# Side-chain replacements in a nanobody against an Arthrobacter NTF2 family protein

The target is a nuclear transport factor 2 (NTF2) family protein from Arthrobacter.

Target sequence: MIALTEPAGCGNAPRQLVIRDLVLALAEVDGPRLRELLDEEVRWDLAGAGMIEGISQLTGRLSGQGDVAAIELASILTHGREGSADGVLAFRNGRRQAFCHVLRFASTVKTAKVTEMRSYLVDLPG

Starting nanobody, numbered sequentially along the chain: QVQLVESGGGLVQAGGSLRLSCAASGSSLSNHVPGWYRQAPGKQRELVAAISSDGDTNYADSVKGRFTLSRDNAKNTVYLQMNSLKPEDTAVYYCNVLSLLDYWGQGTQVTVSS

Modelled complex:
């Protein structure tokens, strides 16, 4: 189980809850949950590593990241079809990674899937 | 800005117990995921235990059943109760929260003799 803390007020904003759930699903590499949240043909722009297309390639890339033990979300923001989350991951082996994901949803409907994700991942020195 | 002070380390025989404390100031620990990390000589720092705002815990497999992480929100403090200590637990133990990206204190030395 990943120990997670979210920003104050996140539970009062349905799209922010979706984004929190996406961050958790990415950390867990939870394929079924990712398919609920991401479009099957999602385009993932991983800064420094290139464009990753589709959920199968996305999960393949995430499977090599290591076991996440904790997530501290610093902020979740939404506006229109766009959203973002930033924070820090702690891995079980003691490695830490700062992250920022910028997301674009298919529409403003609350159940819309994410079609684009741009991520900045920064390994923190130990 | 949250600031953290570790204490409670020492020398103990195998099978013994120690209780580590992490006192926070400047911000409430309820807004963070505090955790304990350890680093043995020549090894990378590893996460030992972390506790969520809701009190859910995550332990390294090597310490499950022996170590207990708890929080006292009134004192803004987390504790690591370490029981059934083994020589392999010998390390410098650090308290941190994930939002303190480059801050590590001096830590507290735990030495377990056989």
């Amino acid at each position: 189980m990943i120990a997670l803390t979210e920003p104050a007020g996140c539970g009062n904003a349905p799209r922010q809850l979706v984004i929190r759930d996406l961050v958790l699903a990415l950390a867990e590499v939870d394929g079924p949950r990712l398919r609920e949240l991401l479009d099957e043909e999602v385009r993932w722009d991983l800064a420094g590593a290139g464009m990753i297309e589709g959920i199968s390639q996305l999960t393949g890339r995430l499977s090599g990241q290591g076991d996440v033990a904790a997530i501290e979300l610093a902020s979740i923001l939404t506006h229109g079809r766009e959203g973002s989350a930033d924070g820090v991951l702690a891995f079980r082996n003691g490695r830490r990674q700062a992250f920022c994901h910028v997301l674009r949803f298919a529409s403003t409907v609350k159940t819309a899937k994410v079609t684009e994700m741009r991520s900045y991942l920064v390994d923190l020195p130990g | 800005q949250v600031q953290l002070v570790e204490s409670g380390g020492g020398l103990v025989q195998a099978g013994g117990s120690l209780r580590l404390s992490c006192a926070a100031s400047g911000s409430s620990l309820s807004n963070h995921v505090p955790g304990w990390y350890r680093q043995a000589p020549g090894k990378q720092r590893e996460l030992v235990a972390a506790i969520s705002s809701d009190g859910d815990t995550n332990y390294a497999d090597s310490v499950k059943g022996r170590f207990t992480l708890s929080r006292d929100n009134a004192k803004n403090t987390v504790y690591l109760q370490m029981n059934s200590l083994k020589p392999e637990d010998t390390a410098v133990y650090y308290c941190n929260v994930l939002s303190l990206l480059d801050y590590w204190g001096q830590g507290t030395q735990v030495t377990v003799s056989s």

Every structure and every effect on binding described here is computed rather than measured.

## 1. L101S

Where L101S is made in CDR3, the binder's predicted affinity climbs sharply. The leucine rests against target V88 and L124, while its backbone forms a hydrogen bond with target R96. Serine gives up the nonpolar contacts and keeps the backbone bond.

Elsewhere, binder S53 gains packing and a backbone hydrogen bond with target T5, and binder L98 reaches target L89, although the backbone of binder S99 loses its bond to target E72. Removing the leucine may let the other contacts settle more favorably. This mutant becomes the incumbent, the best design so far and the one on which further replacements are made.

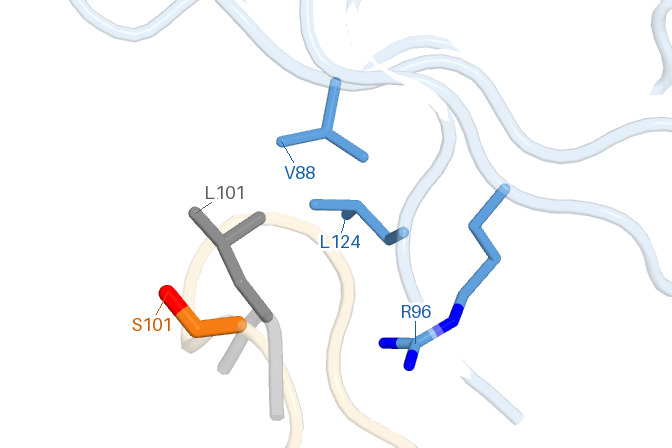
L101S beside target V88, R96 and L124, with the old side chain in gray, the new one in orange and target residues in blue. Only one of the repeated predictions is pictured each time, with dashes for its possible hydrogen bonds; only those that persist from model to model count as bonds in the text.

## 2. S53Y and S101Y

If S53Y and S101Y are made, binding is predicted to be better. In CDR2, Y53 keeps the packing and backbone hydrogen bond with target T5 but loses the bond made by the serine hydroxyl. In CDR3, Y101 trades the backbone bond to target R96 for contact with target L124, a plausible nonpolar partner for an aromatic ring.

The gain comes even though binder K64 now lies near target R92, another positive charge. Neither tyrosine can be credited separately, and both pass into the new incumbent.

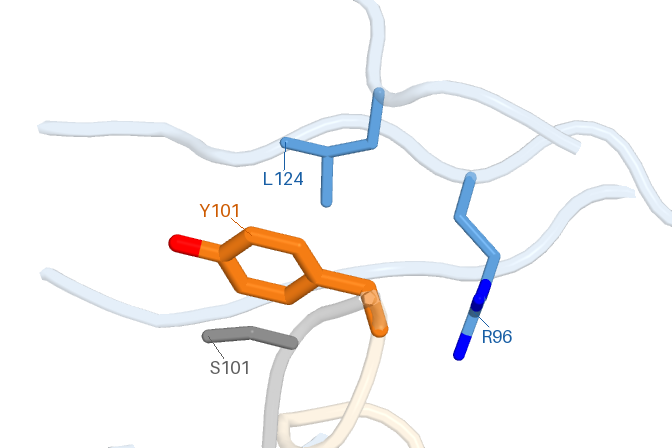
S101Y with target R96 and L124.

## 3. V33T

Relative to the incumbent, V33T in CDR1 seems in the model to strongly disfavor complex formation. Valine fits against target T5 and E72. Threonine keeps the backbone bond to E72, but shifts its packing to target A3 and forms hydrogen bonds with T5 and the backbone of target I71. Binder L98 also loses its contact with target L89, and its backbone bond to target R96 gives way to one from binder L100.

Valine and threonine are nearly the same size, so the hydroxyl is the likely difficulty. Its new bonds may not repay the cost of shedding water and disturbing the packing. The incumbent keeps V33.

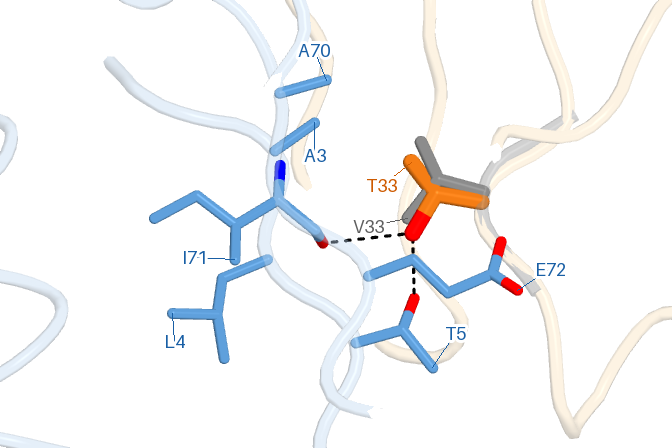
V33T among target A3, T5, I71 and E72.

## 4. L29I

The predicted outcome of L29I is a loss of binding. Neither isomer makes a lasting contact with the target from this CDR1 position. Binder K64 is no longer close to target R92, but separating like charges should do no harm, so the contacts do not explain the result. L29 stays.

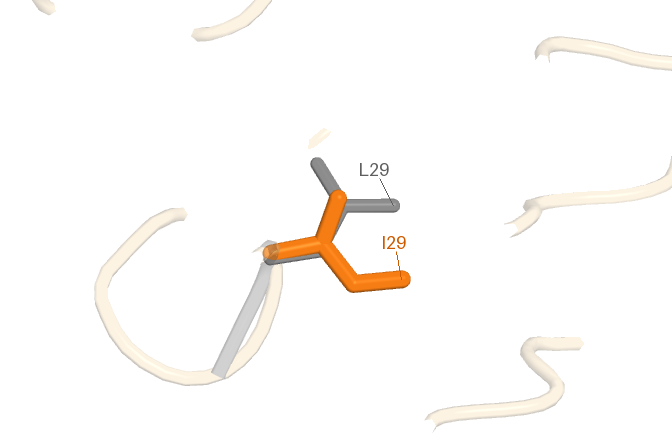
L29I, with no target residue near enough to be drawn.

## 5. L98G

Where L98G is made, computed affinity falls steeply. In the incumbent, this CDR3 leucine lies across two target strands, touching A70, I71 and E72 on one and V88, L89 and A90 on the other. Its backbone bonds to target E72 and R96.

With glycine, the binder can no longer be placed reliably on the target. Glycine removes the hydrophobic side chain and frees the backbone, which suggests that L98 serves as an anchor. The incumbent stands.

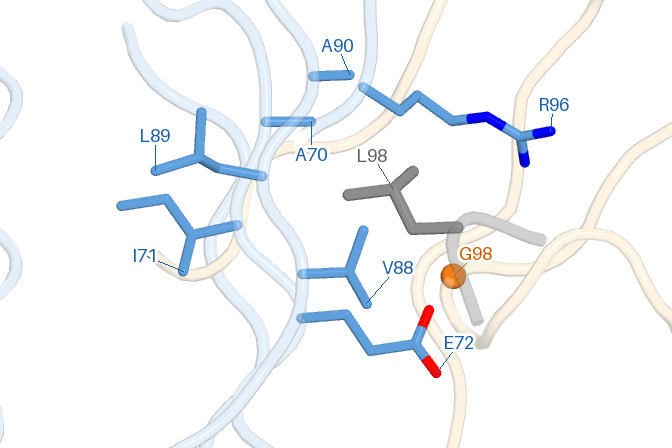
L98G, superimposed on the incumbent's pose, with target A70 to E72, V88 to A90 and R96.

## 6. L29I, D54G and L100P

If L29I, D54G and L100P are made together, binding is expected to be much poorer. Binder L29 in CDR1 and D54 in CDR2 have no persistent target partner, and L100 in CDR3 only grazes target R96. The mutant yields no dependable model of the complex.

Proline removes a backbone NH and could distort the loop near binder L98. However, L29I is already unfavorable alone, and the loss cannot be assigned to one replacement. None is carried forward.

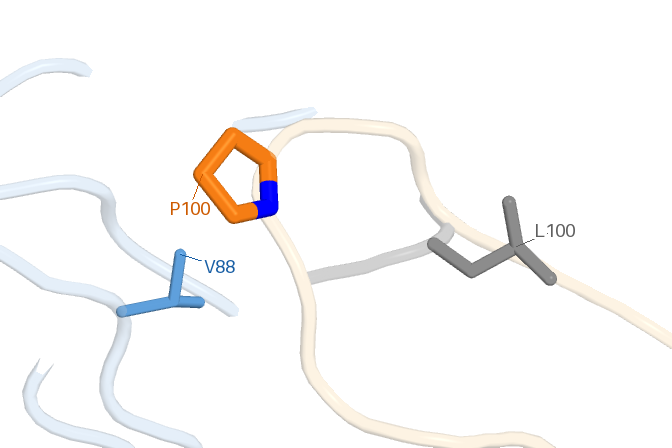
L100P near target V88, with the mutant overlaid on the incumbent's pose.

## 7. D56P, N96K and V97K

Relative to the incumbent, the combination of D56P, N96K and V97K is predicted to disfavor complex formation. In CDR2, proline touches target M1, as aspartate does. In CDR3, binder N96 merely brushes target R96, whereas lysine presses against it and brings like charges together. Binder K97 lacks the valine's backbone bond to the same arginine.

Binder V33 gains contact with target A3 and L4, and binder Y37 with target G94, but backbone bonds from binder Y53 to target T5 and from binder L98 to target R96 disappear. Repulsion and lost hydrogen bonds plausibly outweigh the added packing. The incumbent is unchanged.

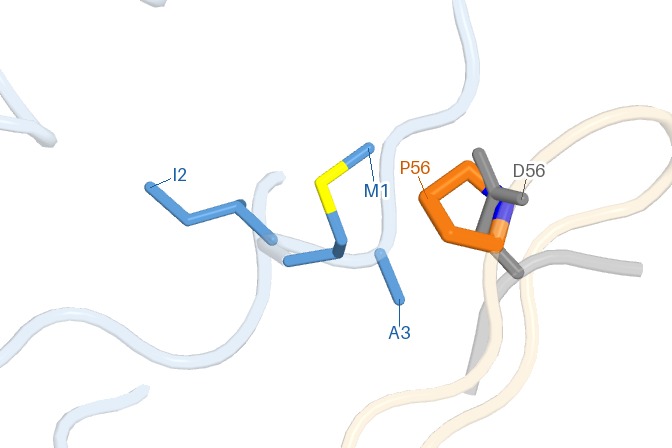
D56P alongside target M1, I2 and A3.

## 8. N58R and Y101Q

The computed outcome of N58R with Y101Q is a large loss of binding. In CDR2, N58 sits against target A69 and forms hydrogen bonds with target R92 and the backbone of target M1. Arginine would put a longer, positive side chain beside R92, while glutamine at binder position 101 removes the ring that meets target L124.

Either could be harmful, but the mutant's placement is too uncertain to show new contacts. Both replacements are discarded.

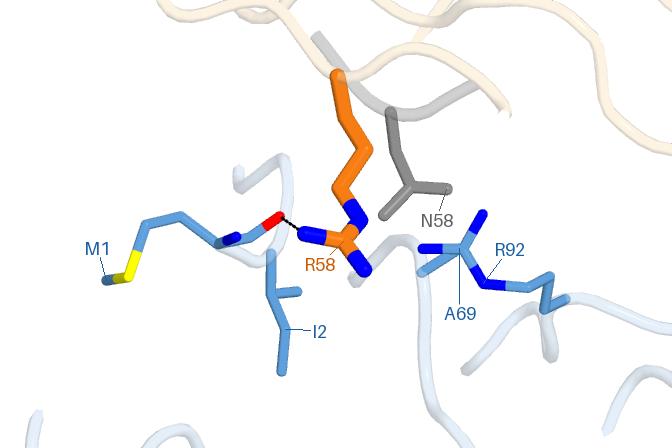
N58R with target M1, I2, A69 and R92.

## 9. S52F and L98Y

Where S52F and L98Y are made, modelled affinity drops sharply. The small S52 of CDR2 lies against target A3 and L4, and binder L98 already fits the strand surface around target A70 and V88. No credible binding mode emerges with aromatic rings at both positions. Crowding at one site or both is a reasonable inference, and the incumbent is retained.

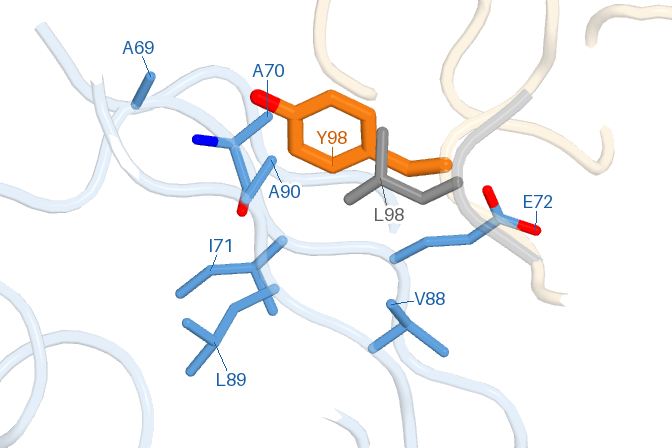
L98Y, laid over the incumbent's pose, with target A69 to E72 and V88 to A90.

## 10. V33I, D56N and L98G

If V33I, D56N and L98G are made, binding is predicted to be far poorer. These replacements enlarge the side chain next to target T5 and E72, neutralize the one on target M1, and remove the leucine that spans the target strands. The complex has no well-defined arrangement.

Because L98G alone has a similar effect, this mutant says little about V33I or D56N. None of the three is kept.

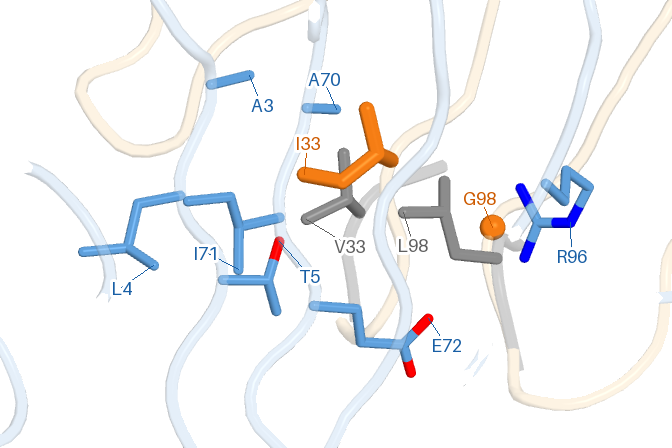
L98G and V33I with target A3 to T5, A70 to E72 and R96.

## 11. Y53R, D56Y and L100Y

Relative to the incumbent, Y53R, D56Y and L100Y together appear in the prediction to disfavor complex formation. Binder R53 keeps the contacts with target T5 and adds a hydrogen bond to the backbone of target E6. Binder Y56 spreads over target M1, I2 and A3 and bonds to the M1 backbone. Binder Y100 meets target G87, V88 and A98, with hydrogen bonds to target D86 and the G87 backbone.

The rest of the interface shifts. Target R92 bonds to the backbone of binder L47 instead of Y59, binder Y37 reaches target G94, and binder L98 leaves target L89. The larger side chains may gain their contacts at the expense of the overall fit. The incumbent remains.

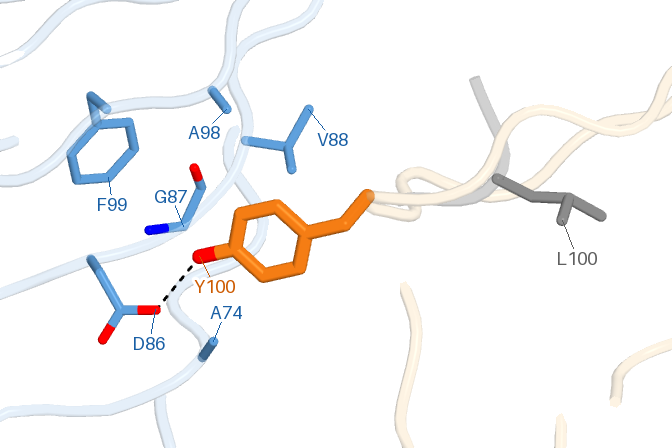
L100Y near target D86, G87, V88 and A98, with the incumbent superimposed on the mutant's pose.

## 12. Y101L

The expected outcome of Y101L is a large loss of binding. The replacement removes the ring lying on target L124 and restores the starting residue, leaving the binder without a reliable position on the target.

Leucine here has now fared much worse than both serine and tyrosine in single replacements. Since one is smaller and the other larger, size alone is not the reason. Leucine's branched, wholly nonpolar side chain may suit the site poorly. Y101 stays.

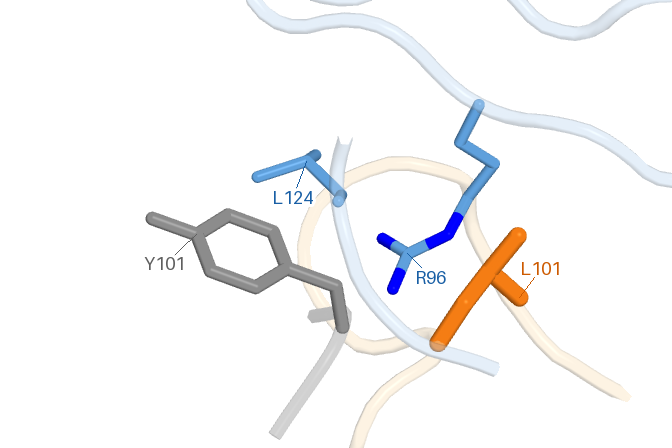
Y101L beside target R96 and L124.

## 13. V33P

Where V33P is made, predicted affinity declines steeply. Valine supplies both packing against target T5 and E72 and a backbone hydrogen bond to E72. Proline cannot donate a backbone hydrogen bond and restricts the chain's shape, so it could upset both. No trustworthy complex is obtained to confirm this, and the replacement is dropped.

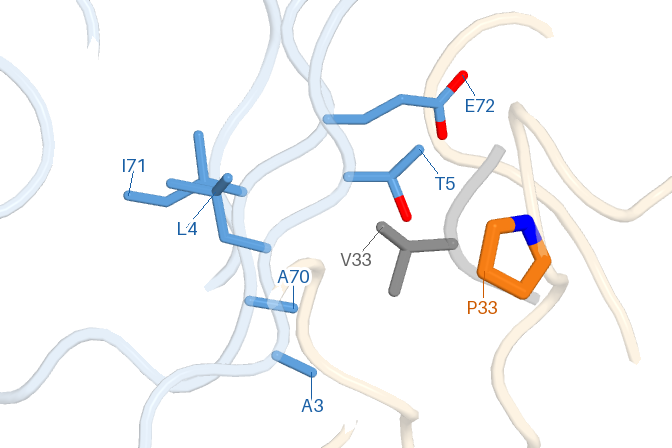
V33P, overlaid on the incumbent's pose, with target A3 to T5 and A70 to E72.

## 14. V33M

If V33M is made, computed binding is much poorer. Methionine is nonpolar, but longer and more flexible than the valine it replaces against target T5 and E72, and the mutant finds no convincing docking geometry. Together with threonine and proline, this suggests a site that needs a compact nonpolar side chain on an ordinary backbone. The incumbent keeps its valine.

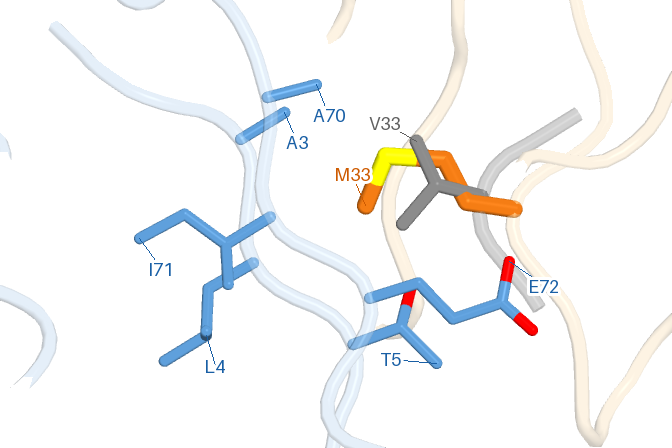
V33M among target A3 to T5 and A70 to E72.

## 15. N31H, T57S and Y59R

Relative to the incumbent, N31H, T57S and Y59R are predicted to strongly disfavor complex formation. Before and after, position 31 in CDR1 only skims target T5, A8 and E72, and position 57 in CDR2 only skims target M1. Binder position 59 keeps its backbone bond to target R92, while binder K64 is no longer near that arginine. These nearly unchanged contacts do not account for the loss. The mutant is set aside.

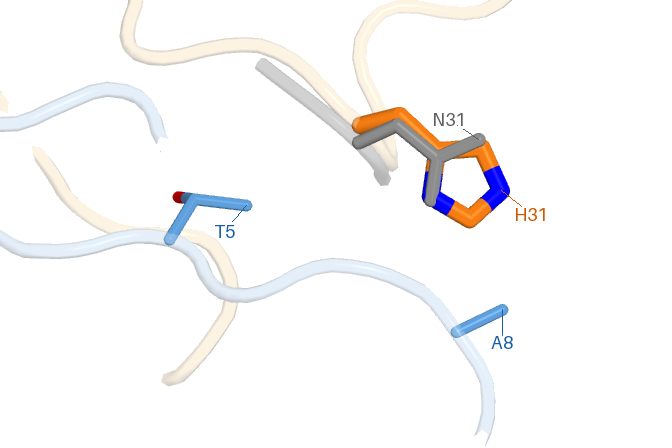
N31H with target T5 and A8.

## 16. Y53A, D54G and L100N

The modelled outcome of Y53A, D54G and L100N is a gain in binding. Binder A53 retains the packing and backbone hydrogen bond with target T5, so neither requires a ring. Binder G54, like the aspartate before it, has no stable target contact. In CDR3, N100 makes a backbone bond to target R96, which the leucine hardly reaches.

The smaller or more polar residues may help the loops present their backbones, though their separate contributions are unknown. All three enter the new incumbent.

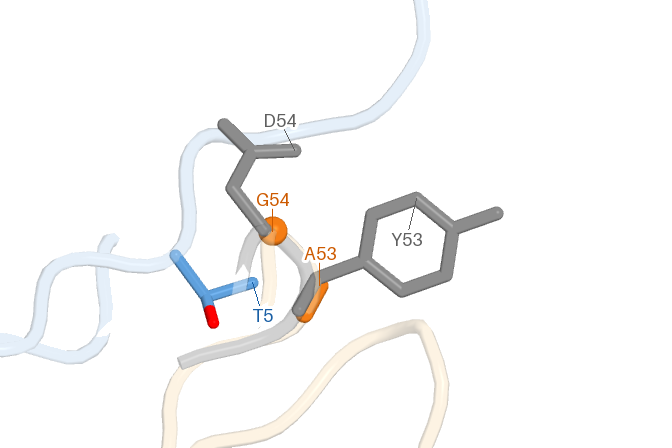
Y53A and D54G near target T5.

## What the target wants from a binder

The best design overall is mutant 16, which differs from the start by S53A, D54G, L100N and L101Y. It is predicted to bind far better than the starting nanobody, and its interface is modelled with confidence.

Final sequence: QVQLVESGGGLVQAGGSLRLSCAASGSSLSNHVPGWYRQAPGKQRELVAAISAGGDTNYADSVKGRFTLSRDNAKNTVYLQMNSLKPEDTAVYYCNVLSNYDYWGQGTQVTVSS

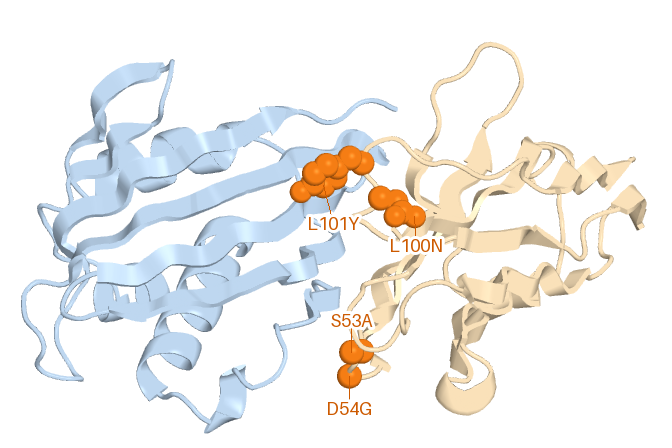
The whole final complex, with the target in pale blue, the binder in pale orange and the side chains that differ from the start as orange spheres.

The predictions favor two closely fitted aliphatic side chains: binder L98 across target A70 to E72 and V88 to A90, and binder V33 against target T5 and E72. Polar contacts surround them. Binder H32 and S99 bond to target E72, although neither is tested by replacement, and the neutral amide of binder N58 links target M1 and R92.

Backbone hydrogen bonds carry much of the remainder, joining binder positions 32 and 53 to target T5, position 59 to target R92, and positions 98, 100 and 101 to target R96. Small residues at binder positions 53 and 54 with asparagine at 100 are favored as a set. At binder position 101, beside target V88 and L124, tyrosine or serine is preferred to leucine.

The predictions argue against removing the side chain of binder L98, putting threonine, proline or methionine at 33, or exchanging L29 for isoleucine. Less directly, the combined mutants caution against positive charges beside target R92 and R96, proline at binder position 100, and added bulk in CDR2 and CDR3, which can accompany poorer predicted binding even when it brings new contacts.